# Substitutions in an antibody Fv against IgLON5

The target was an Ig-like C2-type domain of human IgLON family member 5 (IgLON5). Its site spanned several strands and adjoining loops, with acidic residues beside a nonpolar patch. All structures and binding effects here are model predictions, and experiments could show otherwise.

Target sequence: PARIVNISSPVTVNEGGNVNLLCLAVGRPEPTVTWRQLRDGFTSEGEILEISDIQRGQAGEYECVTHNGVNSAPDSRRVLVTVNYP

Starting Fv: VH: QVQLQESGPGLVKPSQTLSLTCTVSAYSITSRDYWNWIRQHPGKGLEWIGYIYYRGITYYNPSLKSRVTISRDTSKNQFSLKLSSVTAADTAVYYCARLERIIRELSWGQGTTLTVSS VL: DIQMTQSPSSLSASVGDRVTITCRASQNVWFLLAWYQQKPGKVPKPLIYSASNLASGVPSRFSGSGSGTDFTLTISSLQPEDVATYFCHQSLPRPWTFGAGTKLELK

Structure prediction before any mutation:
Amino acid sequence: PARIVNISSPVTVNEGGNVNLLCLAVGRPEPTVTWRQLRDGFTSEGEILEISDIQRGQAGEYECVTHNGVNSAPDSRRVLVTVNYP
Amino acid sequence: QVQLQESGPGLVKPSQTLSLTCTVSAYSITSRDYWNWIRQHPGKGLEWIGYIYYRGITYYNPSLKSRVTISRDTSKNQFSLKLSSVTAADTAVYYCARLERIIRELSWGQGTTLTVSS
Amino acid sequence: DIQMTQSPSSLSASVGDRVTITCRASQNVWFLLAWYQQKPGKVPKPLIYSASNLASGVPSRFSGSGSGTDFTLTISSLQPEDVATYFCHQSLPRPWTFGAGTKLELK
């Protein structure tokens, strides 16, 4: 079954900065890893989520979802991204 | 233990397209690892060119993006680099390399020297 | 693009010396930092993965430390066969980047 073995801690960044989130999962078969933002349907495939020039509207929880077809429910974890602005 | 071997021409003329192939053994290129091309200019450091990932997803160094294509042939367990419109600045040793997705360690191929010369 | 600033660019040391090489990332790379050794005319060889773990077959005199932005490679007692150029590599934000290298020579 898919299992998250490492994930980024919550991050705080100034508006216009860069965010890089990491989610590593193991399992047999090897899992796929997808990042998504809960509010807007954003998705990104892969262990690494890069957000360049982050804007205040992109703040919020991002979810790492792992799946390899073995679990009835995929393993997932959430990471809070806080964006500071004047 | 994964083994990687580059193949391709050693000499290419300016404006031509370089084509290199990496043959991988003891491991499948359809794994969730990253299959990279990296080059080393004479007397200089290393430059990441790009990778091909599971399901054929590619990412390229922005400095080369318009000239680079990385592709794969899963039936031959090979992945390839095409670099168009080469100049003398593209003369380098070219490596293919596997980045293991969890521990983030590169396993390097043997390297192949490309010289761009008239 | 993330910059990997490697210091020093070169150094000379005697057999038995403790050698320290640093690598600083312009952005947080968590633990996704590796060290490679390259001898003249040879392909790079893994030394350290995930900031601090020894790669297979690497002598225990090598160690890595750090996380986030500041990383160190240490050779506790330099041996003649350690003459090489050392590179750090980050594999978090793309483009993935290498330090410019540190050329280590014997005095």

Numbering is sequential along each chain. H: and L: mark the binder's heavy and light chains, and target residues have no prefix. Initially, the heavy chain faced E30, E45, E47, L24 and V26, while the light chain covered N20, L22, I48 and E50. Each variant was built on the current lead and compared with it.

## H:R32F

H:R32F was evaluated for target binding, and the predicted call was favorable. In CDR-H1, the arginine had rested against E30 and hydrogen-bonded with the backbone around E30 and P31. Phenylalanine gave up those bonds but lay against both E30 and T32, suggesting that this loop edge could accommodate an uncharged ring. This variant became the current lead.

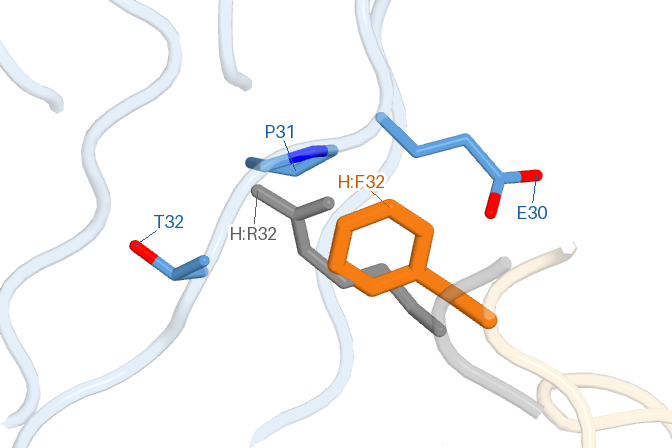
H:R32F near E30, P31 and T32, with the old side chain gray, the new one orange and target residues blue. Here and below, any dashes link polar atoms that lie close in one sampled model; the description keeps to bonds found in a majority of the models.

## H:I57T

Computed against the current lead, H:I57T was negative for binding and was dropped. The CDR-H2 isoleucine had no persistent contact in the lead, whereas threonine hydrogen-bonded to E45. However, H:Y34 lost its packing against E47, and H:R104 its salt bridge there. The new bond may not have repaid those shifts.

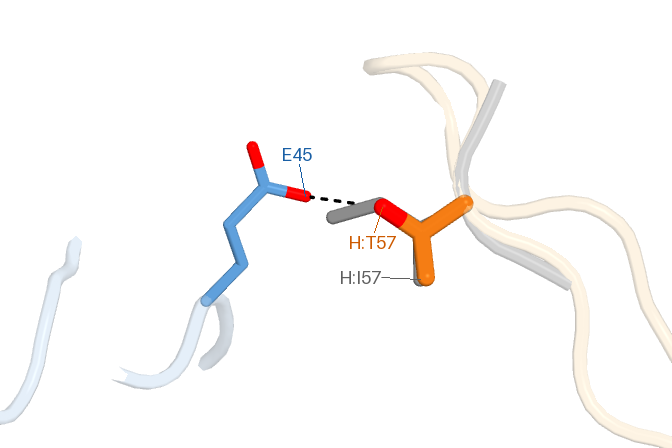
H:I57T beside E45, with the old binder overlaid on the new pose.

## L:Q27H/L:N28K/L:L32M

The variant L:Q27H/L:N28K/L:L32M gave a large predicted affinity loss and was discarded. In CDR-L1, L:Q27 had touched N18 and hydrogen-bonded to N20, which also bonded to the L:N28 backbone. Neither replacement held a contact, and L:W30 lost its hydrogen bonds, although methionine still met L22. The loop's polar attachment seemed to have loosened, but no single substitution could be blamed.

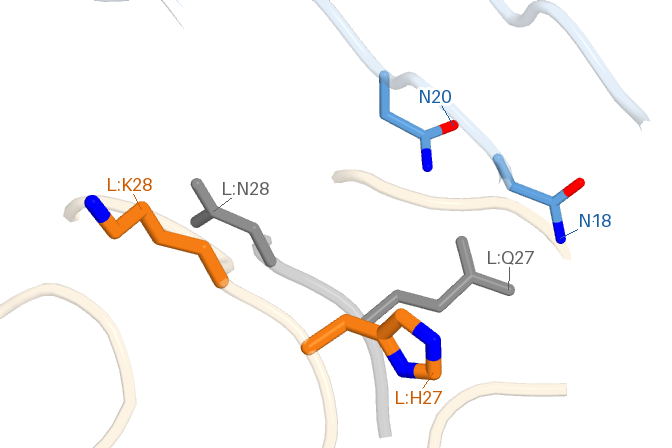
L:Q27H and L:N28K near N18 and N20.

## H:R101F/L:S91G/L:P93A

With H:R101F/L:S91G/L:P93A, predicted binding fell sharply, and the lead was kept. No reliable pose emerged. In CDR-H3, H:R101 had formed a salt bridge with E47 and a hydrogen bond to the A25 backbone, neither of which a phenyl ring can supply. In CDR-L3, L:S91 had grazed I48 and L:P93 had rested on N20. Glycine and alanine might also have made that loop more flexible.

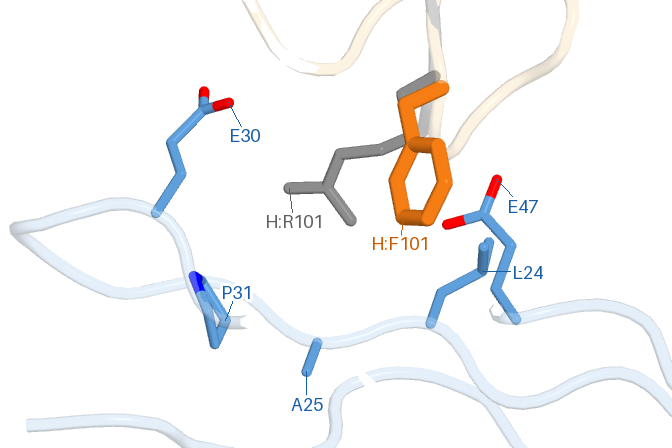
H:R101F near A25, E30 and E47, with the variant overlaid on the earlier design's pose.

## H:Y54H/H:R101Y/L:L32I

H:Y54H/H:R101Y/L:L32I made predicted binding much weaker and was rejected. H:Y54 had only brushed T32, while L:L32 had packed against L22. The variant could not be placed with confidence, so its contacts were unknown. Tyrosine can donate a hydrogen bond but lacks the positive charge that H:R101 offered E47, a plausible cause that this combination did not isolate.

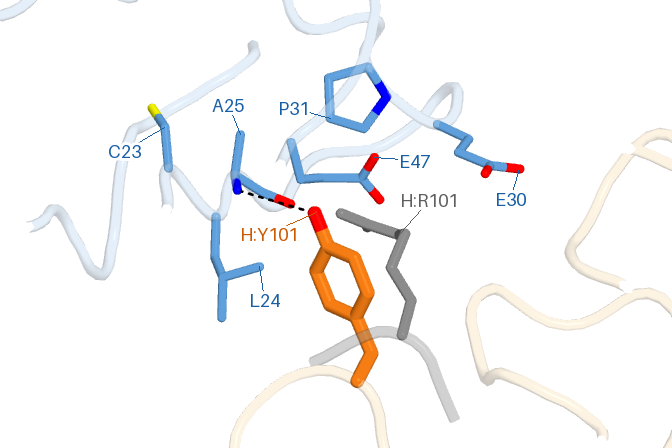
H:R101Y near A25, E30 and E47.

## L:W30H/L:L32M/L:L92N

Predicted affinity for L:W30H/L:L32M/L:L92N was classed as compromised, so the lead stood. L:W30 had covered S8 and S9 and hydrogen-bonded to S8 and the N20 backbone; histidine made no lasting contact. Methionine stayed against L22. At L:92, asparagine traded packing on N20, L22 and I48 for a hydrogen bond to N20, probably a poor exchange on this largely nonpolar patch, though its share was uncertain.

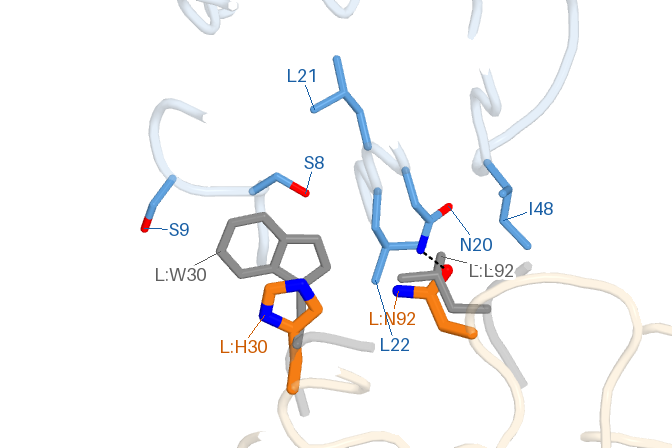
L:L92N and L:W30H near S8, S9, N20, L22 and I48.

## L:S91A/L:L92I/L:R94S

When L:S91A/L:L92I/L:R94S was evaluated, the predicted call was strongly unfavorable, and it was set aside. These CDR-L3 substitutions left no dependable pose. Serine could not replace the salt bridge from L:R94 to E50, and the β-branched isoleucine may have fitted L22 and I48 differently from leucine. L:S91 had made only marginal contact with I48.

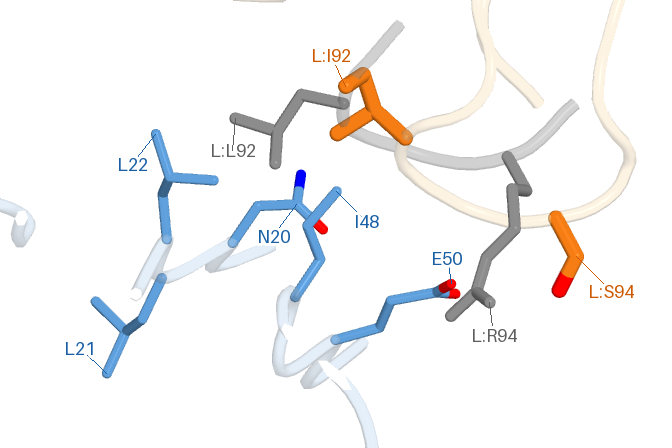
L:L92I and L:R94S near N20, L22, I48 and E50.

## H:F32Q

Against the current lead, H:F32Q was computed to be about flat for binding, and phenylalanine stayed. Glutamine kept the packing on E30 and lost T32, but restored backbone-mediated hydrogen bonds with E30 and P31. Polar bonding apparently could substitute for the ring's packing. Why both residues fared better than the original arginine was not clear from the contacts.

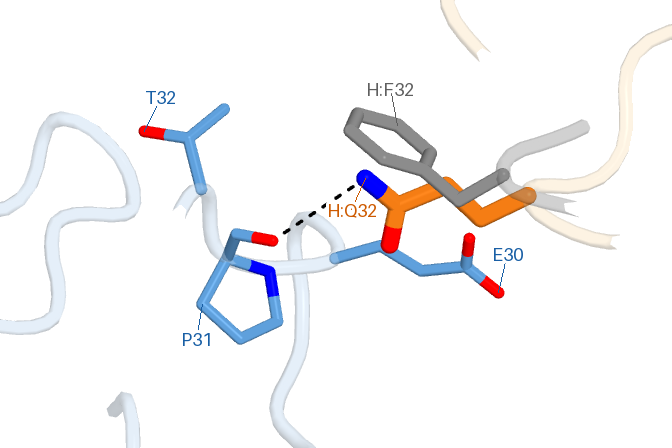
H:F32Q near E30, P31 and T32.

## H:Y53R

The variant H:Y53R came out near parity in predicted affinity and was not adopted. The CDR-H2 tyrosine had scarcely reached E47, whereas arginine formed a salt bridge with it. Meanwhile H:R104 lost its own bridge to E47, and H:Y34 and H:R101 stopped packing there. The extra cation seemed to displace existing partners of that glutamate.

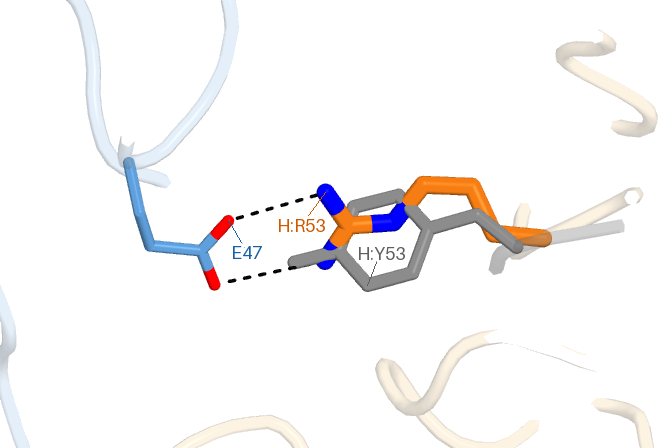
H:Y53R beside E47.

## L:P93V

On making L:P93V, predicted binding went down steeply, so proline was retained. It had sat against N20, whereas valine only skimmed N20 and E50. L:Q27 lost N18 and N20, and L:W30 exchanged its hydrogen bond to S8 for packing on N20, L21 and L22. Proline's constrained backbone may have held CDR-L3 in a shape that also positioned neighboring CDR-L1.

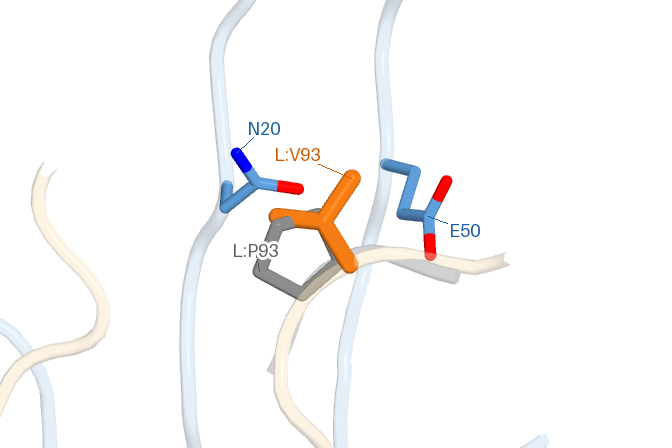
L:P93V near N20 and E50.

## H:R55V/H:R104E/L:L92I

H:R55V/H:R104E/L:L92I made modelled binding far weaker and was abandoned. No credible pose was found. H:R55 had formed a salt bridge with E45, and H:R104 with E47. Valine removed one positive charge and glutamate reversed the other, probably inviting repulsion from this acidic surface. L:L92I again appeared only in combination, leaving its own effect unresolved.

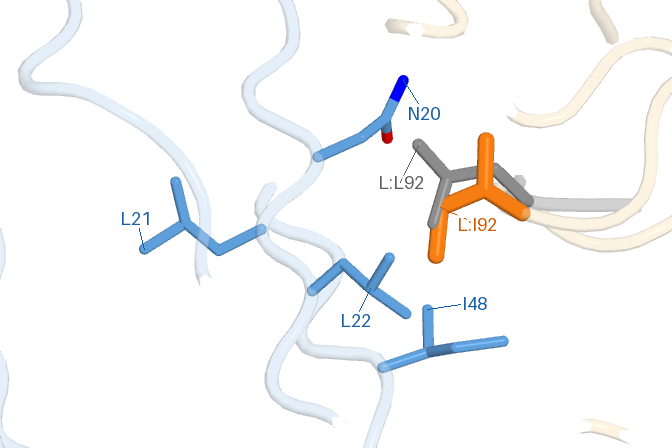
L:L92I near N20, L22 and I48, with the variant overlaid on the earlier design's pose.

## H:R101N

H:R101N fell into the compromised class for predicted affinity and was not kept. The shorter, neutral asparagine lost the A25 hydrogen bond and E47 salt bridge, barely reaching E30 or E47. The pose shifted: H:Y34 found the E47 backbone, but H:I102 left L24 and H:R104 lost its bridge to E47. This single substitution supported an anchoring role for arginine's reach and charge.

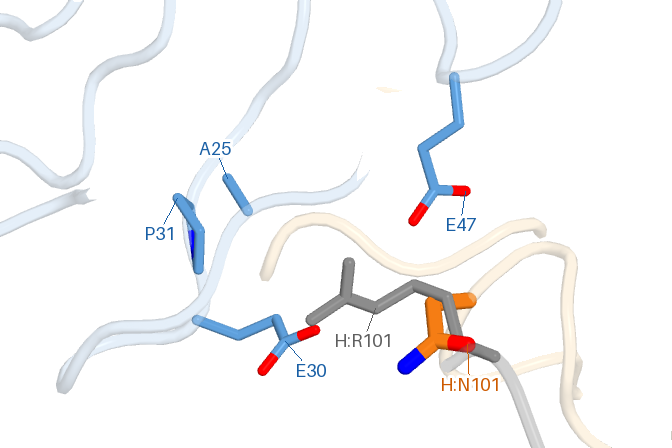
H:R101N near A25, E30 and E47.

## H:F32Y/H:I102L/L:R94N

Evaluation of H:F32Y/H:I102L/L:R94N returned an unfavorable prediction, leaving the lead unchanged. Tyrosine stayed on E30 and hydrogen-bonded to its backbone but lost T32. Leucine preserved the packing of H:I102 on L24 and V26. Asparagine at L:94 kept the backbone hydrogen bond to E50 without the salt bridge, a possible but unproven source of the decline.

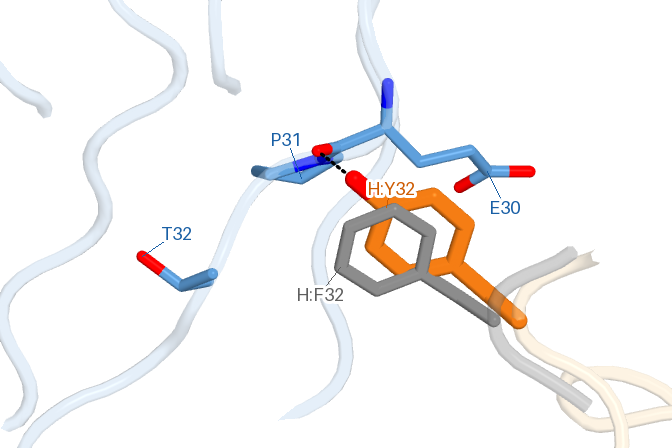
H:F32Y near E30, P31 and T32.

## H:Y34S

Compared with the current lead, H:Y34S was computed as negative for binding and was dropped. The CDR-H1 tyrosine had both packed against and hydrogen-bonded to E47; serine was apparently too short for either. H:Y53 picked up a hydrogen bond to E47, but H:R101 lost its packing and H:R104 its salt bridge there. The ring may have helped organize these neighbors.

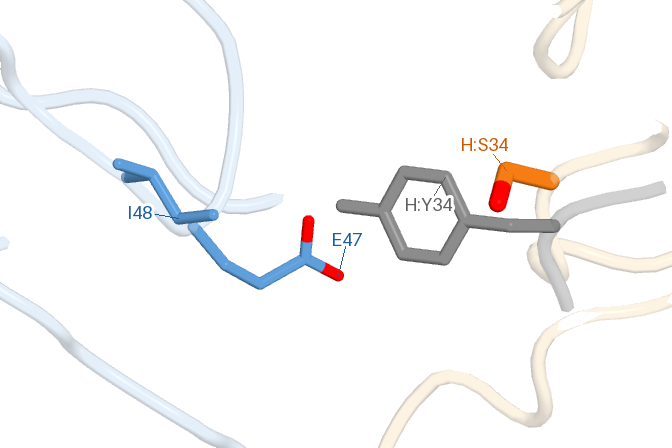
H:Y34S near E47 and I48.

## H:L99I/L:W30E/L:L92F

The variant H:L99I/L:W30E/L:L92F gave a predicted affinity gain and became the current lead. Neither residue at H:99 steadily touched the target. Glutamate at L:30 gave up the tryptophan's contacts with S8, S9 and N20 and lay against L22. Phenylalanine at L:92 kept N20, L22 and I48 and added L21, while L:R94 reached I48.

Fuller coverage of the nonpolar patch was a plausible explanation, although no substitution was isolated. L:Q27 lost N18 and N20 here too, so those contacts were evidently not essential.

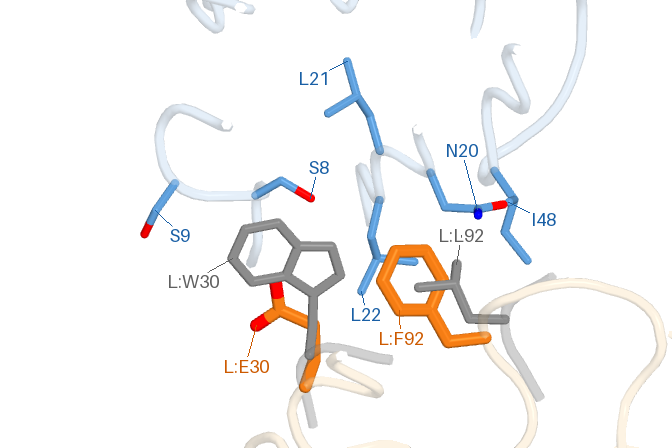
L:L92F and L:W30E near S8, S9, N20, L21, L22 and I48.

## The resulting design

The best design carried H:R32F/H:L99I/L:W30E/L:L92F. Its predicted binding was far better than the start's, with moderate confidence in the interface.

Final Fv: VH: QVQLQESGPGLVKPSQTLSLTCTVSAYSITSFDYWNWIRQHPGKGLEWIGYIYYRGITYYNPSLKSRVTISRDTSKNQFSLKLSSVTAADTAVYYCARIERIIRELSWGQGTTLTVSS VL: DIQMTQSPSSLSASVGDRVTITCRASQNVEFLLAWYQQKPGKVPKPLIYSASNLASGVPSRFSGSGSGTDFTLTISSLQPEDVATYFCHQSFPRPWTFGAGTKLELK

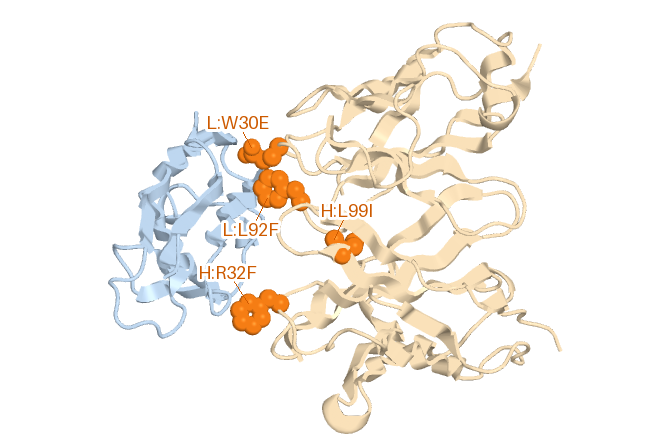
The final complex, with the target pale blue, the binder pale orange and side chains differing from the start as orange spheres.

## What the predictions favored

On the acidic side, the predictions favored arginine at H:101, reaching E30, E47 and the A25 backbone, and tyrosine at H:34 against E47. The best design also kept arginines at H:55, H:104 and L:94 opposite E45, E47 and E50, although these were only replaced in combinations. At H:32, uncharged phenylalanine or glutamine served about equally.

On the nonpolar patch, the favored arrangement had aliphatic H:I102 on L24 and V26, L:F31 on L24, L:L32 on L22, and a large hydrophobic residue at L:92 spanning L22 and I48, supported by L:P93 against N20. Tryptophan at L:30 was not required.

The predictions argued against shortening H:R101 or H:Y34, replacing L:P93 with valine, or stripping positive charge from opposite the glutamates. Adding an arginine at H:53 or a hydroxyl at H:57 brought no predicted benefit, as each new polar contact came with losses around E47.